Biochemist: The target is an antitoxin, possibly just one domain of it. Its sequence is: MEKPEVLWTRIEVNPRIMLGKPVIRGTRIPVELILRKLSEGATEEMLLEAYPHLTREDIRAALAFAAALLANEESLTL

The starting antibody Fv is: VH: QVQLQESGPGLVKPSETLSVTCTVSGGSISGHDDDWGWIRQPPGKGLEWIGSIFFLRDISYNPSLKSRVTISVDTSKNQFSLKLSSVTAADTAVYYCARTSEVLVESGGSSSLEKVAHWGQGTLVTVSS VL: DIQMTQSPSTLSASVGDSVTITCRASQSINRVLAWYQQKPGKAPKLLIYKASRLASGVPSRFSGSGSGTEFTLTISSLQPDDFATYYCQQDFDTPYTFGQGTKLEIK

Where is the site?

Structural biologist: It spans the helical stretches around E32 to E40 and M46 to A50, plus loops carrying M18, R28 and P52. Those are target residues; antibody residues take H: or L: for heavy or light chain, numbered sequentially along each. All structures and binding effects here come from prediction, not from experiment.

Biochemist: Take H:S112→A + L:R53→Y. The serine grazes M46, and the arginine forms a salt bridge with E49.

Structural biologist: Predicted binding is about unchanged, so the starting design remains the current lead. Alanine still grazes M46, while tyrosine lies against E49 and hydrogen-bonds to it, perhaps compensating for the lost bridge.

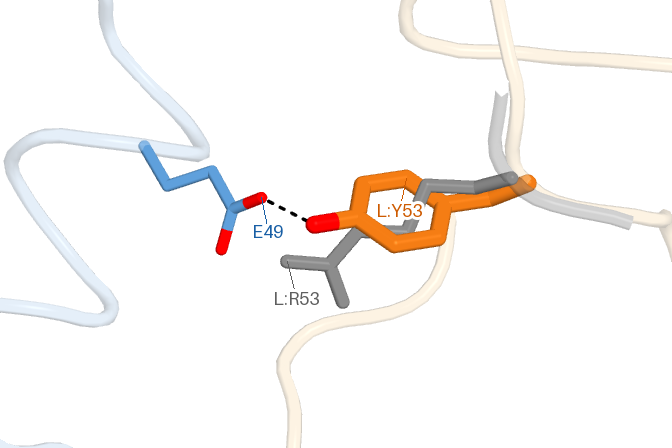
L:R53→Y beside E49, with the old side chain gray, the new one orange and target residues blue. The close-ups each come from a single predicted structure, whose polar contacts are dashed; the text counts only contacts that most of the models share.

Biochemist: What about H:L104→Q + H:S112→L? That leucine, in CDR-H3, rests against E40, G41 and A42, and the serine is at the edge of M46.

Structural biologist: The predicted effect is negative. The candidate has no reliable placement, so its contacts are unknown. Glutamine may be too polar for that patch, or the added bulk at H:112 may interfere.

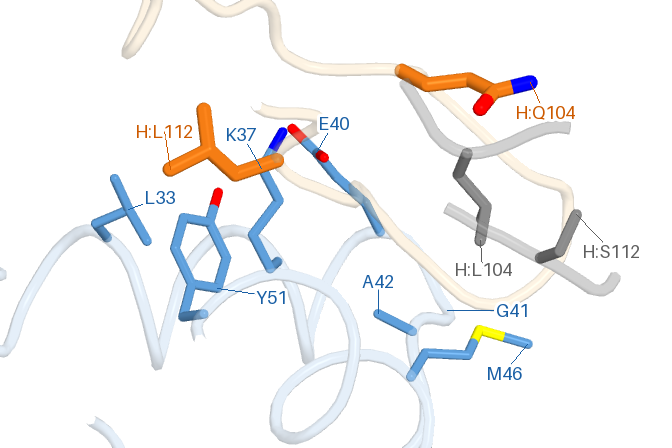
H:L104→Q + H:S112→L laid onto the earlier pose, near E40, G41, A42 and M46.

Biochemist: And H:E102→V + L:K50→R? The glutamate touches A50 and Y51, with a backbone hydrogen bond to K37. The lysine, in CDR-L2, lies against E49 and A50.

Structural biologist: This is a far better predicted binder and becomes the current lead. Valine keeps the K37 bond and Y51 contact. Arginine adds a salt bridge to E49 and a hydrogen bond to its backbone, and H:S111 now meets M46. Plausibly valine avoids burying a charge while arginine's broad guanidinium group holds E49 more fully, but their shares cannot be separated.

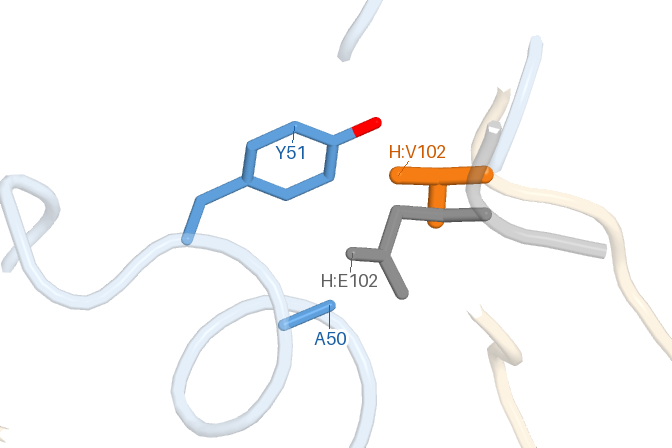
H:E102→V with A50 and Y51.

Biochemist: How does H:H32→Y + L:R50→K fare? The CDR-H1 histidine leans on R36, and the arginine has those contacts with E49 and A50.

Structural biologist: It is a poorer predicted binder. Tyrosine only skims E32, L33 and R36. Lysine retains the salt bridge and hydrogen bond but not the close packing, so a looser fit at either position could be responsible.

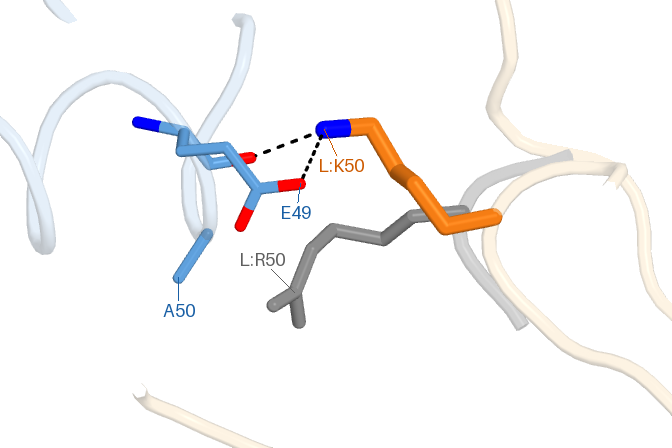
L:R50→K with E49 and A50.

Biochemist: Consider H:L104→E + H:L113→S. The first leucine covers G41 and A42; the second nestles among A42, M46, L47 and A50.

Structural biologist: The predicted effect is strongly negative, and the model cannot settle on a pose. The patch is largely nonpolar, so exchanging both leucines for charged or polar side chains probably removes a hydrophobic anchor.

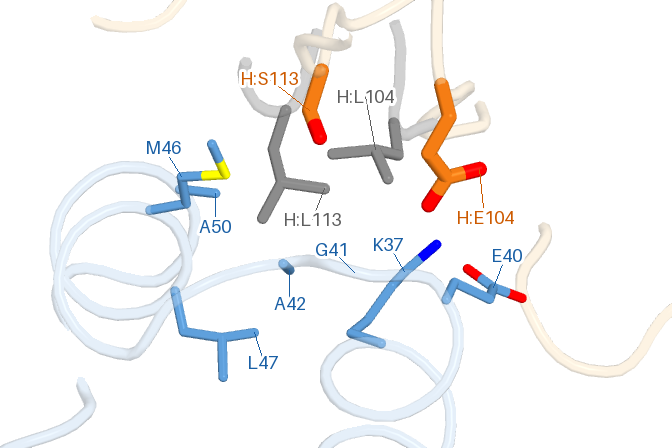
H:L104→E + H:L113→S laid onto the earlier pose, near G41, A42, M46, L47 and A50.

Biochemist: What of H:S111→A + L:R53→D? The serine contacts M46, and the arginine pairs with E49.

Structural biologist: Here the predicted effect is negative. Alanine still reaches M46, but aspartate has no stable partner, and L:R50 loses its own bridge to E49. Putting an acid near that glutamate is the likelier problem.

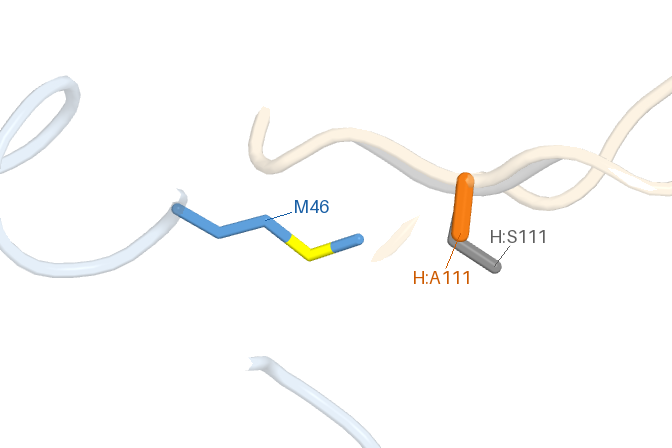
H:S111→A beside M46.

Biochemist: And H:S60→Q + L:F92→W? This CDR-H2 serine makes no lasting contact. The CDR-L3 phenylalanine sits on H53 and bonds to it through the backbone.

Structural biologist: The predicted effect is positive, and both edits join the current lead. Glutamine reaches R28. Tryptophan keeps the backbone bond and covers both P52 and H53, while L:R31 gains contacts with P52 and the L48 backbone. The broader ring may suit this loop, though glutamine could also contribute.

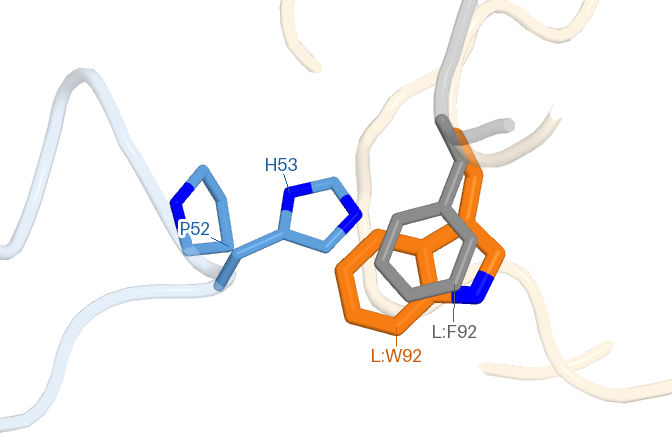
L:F92→W with P52 and H53.

Biochemist: What happens with H:F54→L + H:F55→L in CDR-H2? The first ring brushes M18; the second lies across M18, P30 and L33.

Structural biologist: They give a better predicted binder, which becomes the current lead. H:L54 remains peripheral, and H:L55 keeps M18 and P30. H:R57 gains a salt bridge with E32 and H:D58 a hydrogen bond to the M18 backbone, although CDR-H1 loses contacts, including H:D33's bridge to K37. Smaller side chains may let CDR-H2 seat more snugly.

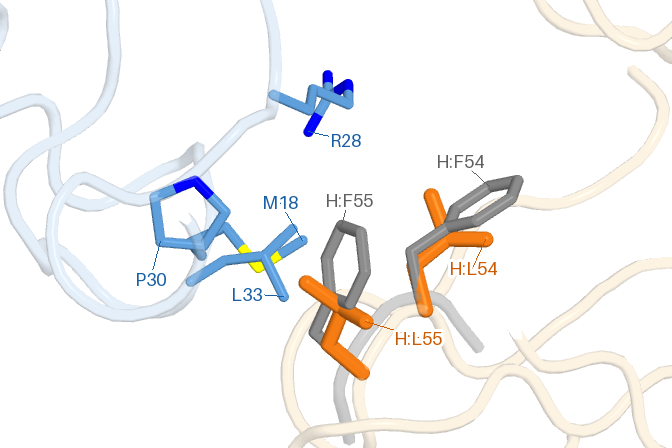
H:F54→L + H:F55→L with M18, R28, P30 and L33.

Biochemist: In CDR-L1, take L:R31→L + L:V32→Y. Both old residues touch P52, and the arginine also packs against E49 and hydrogen-bonds to the L48 and E49 backbone.

Structural biologist: That candidate is a poorer predicted binder. Leucine makes no persistent contact. Tyrosine takes over the backbone bonds and touches E49, Y51 and P52, but heavy-chain contacts with R36 and M18 shift. Accommodating the ring may displace the antibody.

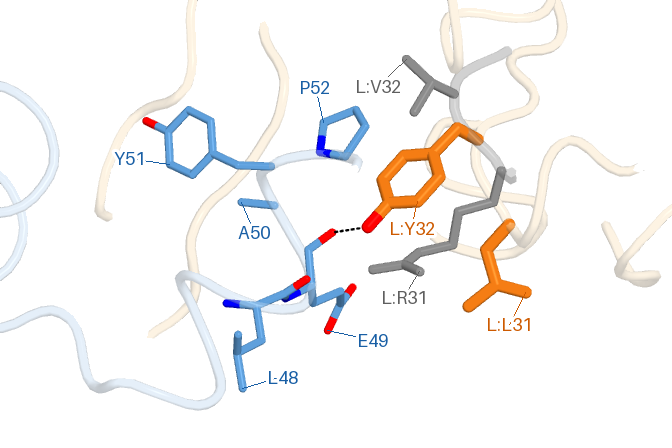
L:R31→L + L:V32→Y with target residues L48 to P52.

Biochemist: How about H:D33→E + H:S111→F? The aspartate bridges to R36, close to the like-charged E40, and the serine touches M46.

Structural biologist: The predicted effect is negative. Both replacements keep the same partners, and H:L55 even regains L33, so the contacts do not explain the decline.

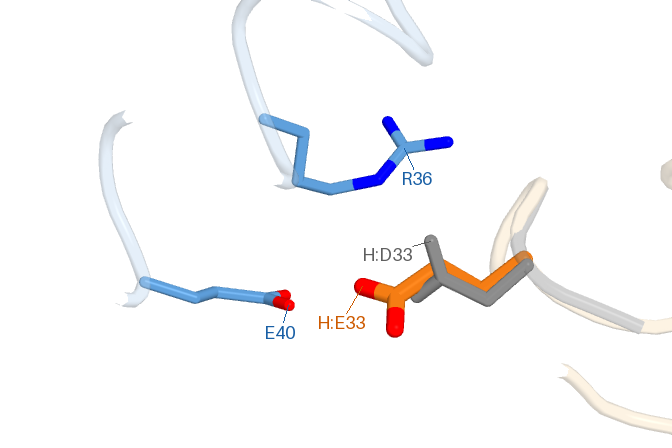
H:D33→E with R36 and E40.

Biochemist: And H:V103→E + H:S111→A? The valine just brushes K37, with the serine on M46.

Structural biologist: A poorer predicted binder results. Glutamate forms no steady pair with K37, and alanine keeps M46. Farther away, H:R57 lets go of M18 and L19, and H:D58 stops packing against R28. The pose may be shifting, but neither edit is clearly the cause.

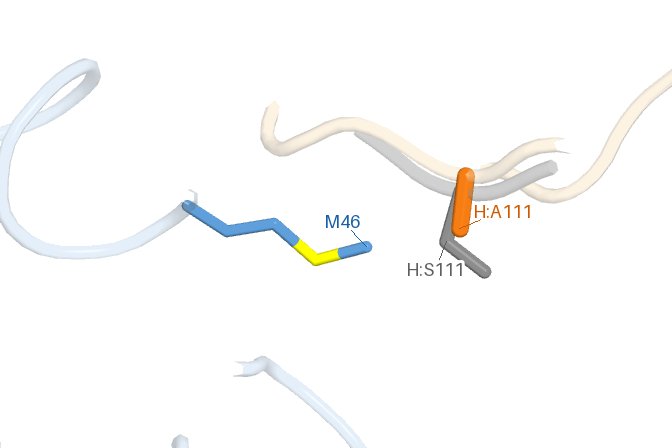
H:S111→A next to M46.

Biochemist: Consider H:D58→Y + H:S112→R. The aspartate sits against M18 and R28, bonding to the former's backbone and bridging to the latter. The serine grazes M46.

Structural biologist: For this pair the predicted effect is negative. Tyrosine instead contacts M18, K21 and P30 and hydrogen-bonds to E32, while arginine stays marginal. The new contacts apparently do not repay the lost charge pair and backbone bond.

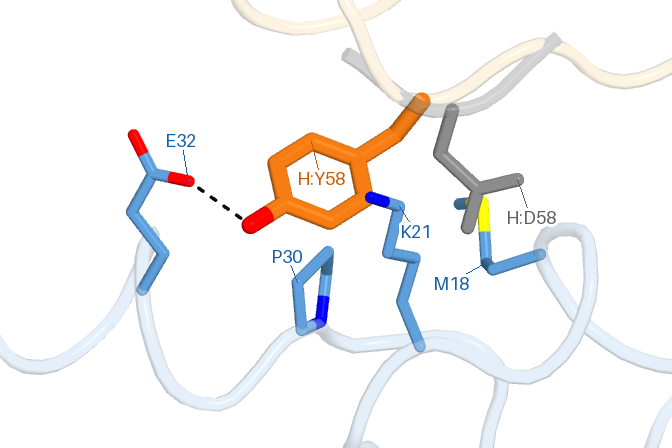
H:D58→Y with M18, K21, P30 and E32, the old binder laid onto the new pose.

Biochemist: What about H:D58→S + L:R53→G? The old residues bridge to R28 and E49, respectively.

Structural biologist: It is a far poorer predicted binder. Serine touches M18 and hydrogen-bonds to R28, but lacks the charge and the M18 backbone bond. Glycine contacts nothing. Losing salt bridges on both sides of the site probably explains the large drop.

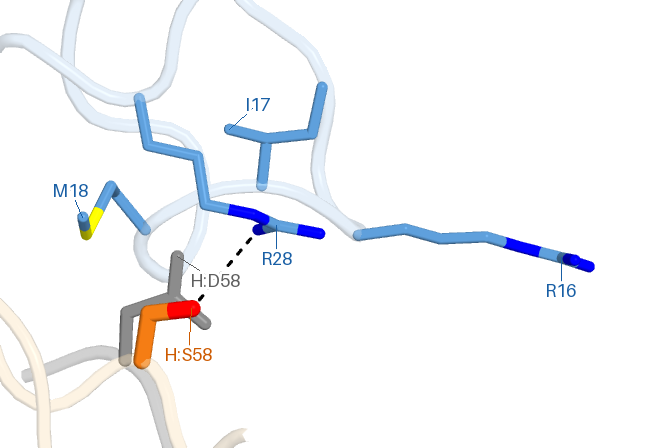
H:D58→S with R16, I17, M18 and R28.

Biochemist: Take H:D33→Y + H:R57→I. The aspartate pairs with R36. The arginine runs along M18, L19 and the like-charged K21, and bridges to E32.

Structural biologist: The predicted effect is negative. Tyrosine lies on P30, E32 and L33, hydrogen-bonding to E32, and isoleucine retains only K21. Relieving the like-charge contacts seems not to offset the lost bridges.

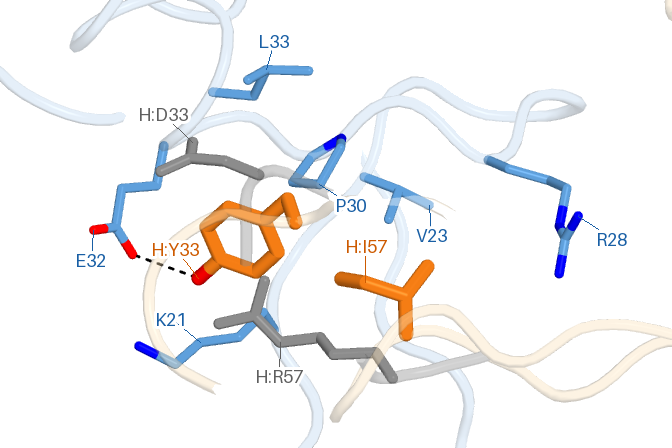
H:D33→Y + H:R57→I near K21, P30, E32 and L33, the old binder laid onto the new pose.

Biochemist: And H:V102→I + H:S111→R? The valine touches Y51 with its backbone bonded to K37, and the serine meets M46.

Structural biologist: The predicted effect is roughly neutral, so the current lead stands. Isoleucine reproduces valine's contacts, as suits a similar branched side chain. Arginine keeps M46 and adds packing and a backbone bond at G41, without evident net benefit.

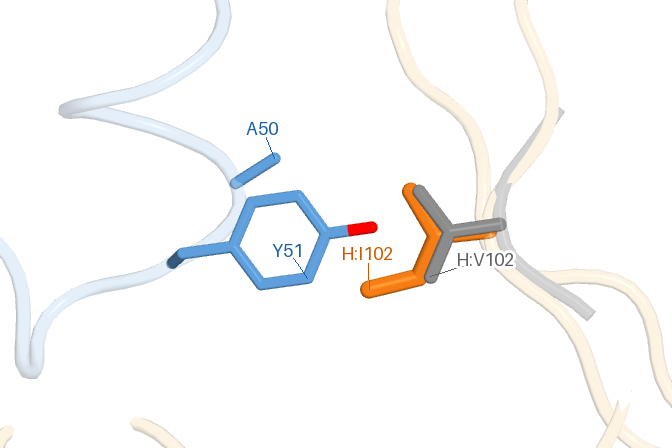
H:V102→I with A50 and Y51.

Biochemist: What of H:V102→Y + H:L113→I? The valine has those K37 and Y51 contacts, and the leucine fits among A42, M46, L47 and A50.

Structural biologist: The predicted effect is strongly negative. Tyrosine keeps valine's partners, isoleucine loses A42, and CDR-H2 gives up its L19 contact and M18 backbone bond. The ring may be too large, or isoleucine may branch in the wrong place; the contacts only partly account for so large a fall.

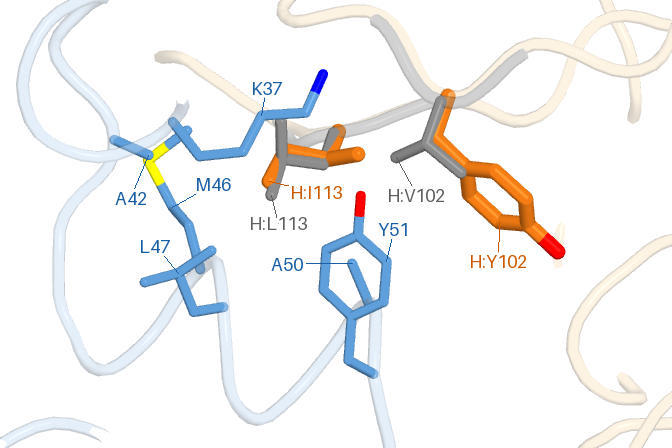
H:V102→Y + H:L113→I with K37, A42, M46, L47, A50 and Y51.

Biochemist: Which design is best overall?

Structural biologist: The one carrying H:F54→L + H:F55→L + H:S60→Q + H:E102→V + L:K50→R + L:F92→W. It is a far better predicted binder than the start, with a confidently modelled interface. Its sequence is: VH: QVQLQESGPGLVKPSETLSVTCTVSGGSISGHDDDWGWIRQPPGKGLEWIGSILLLRDIQYNPSLKSRVTISVDTSKNQFSLKLSSVTAADTAVYYCARTSVVLVESGGSSSLEKVAHWGQGTLVTVSS VL: DIQMTQSPSTLSASVGDSVTITCRASQSINRVLAWYQQKPGKAPKLLIYRASRLASGVPSRFSGSGSGTEFTLTISSLQPDDFATYYCQQDWDTPYTFGQGTKLEIK

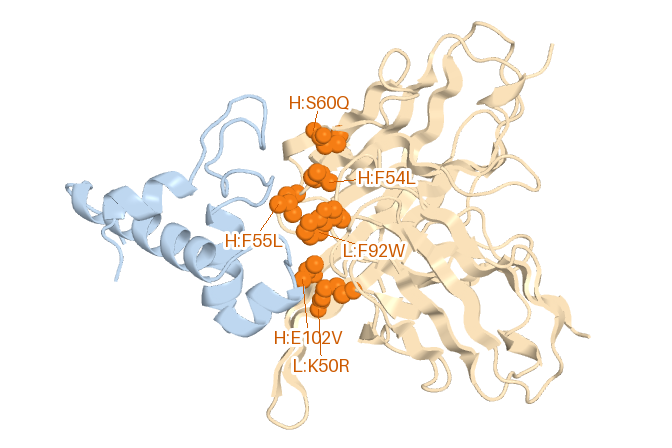
The final complex, target pale blue and binder pale orange, with side chains that differ from the start as orange spheres.

Biochemist: So what does this target want from a binder?

Structural biologist: Edits came in pairs, so individual preferences are inferences. The predictions favor a nonpolar CDR-H3 core: leucines at H:104 and H:113 over the patch from G41 to A50, and valine or isoleucine at H:102 against Y51. They also favor leucines at H:54 and H:55 near M18, and tryptophan at L:92 over P52 and H53.

Around these they favor complementary charges: H:D33 for R36, H:D58 for R28 and H:R57 for E32. The E49 region takes arginines at L:31, L:50 and L:53, though tyrosine appears tolerated at L:53.

They argue against polar replacements for the CDR-H3 leucines, an acid facing E49, and giving up the heavy chain's salt bridges. Bulky rings at H:102 or L:32 also look risky, and extra contacts alone do not ensure better predicted binding.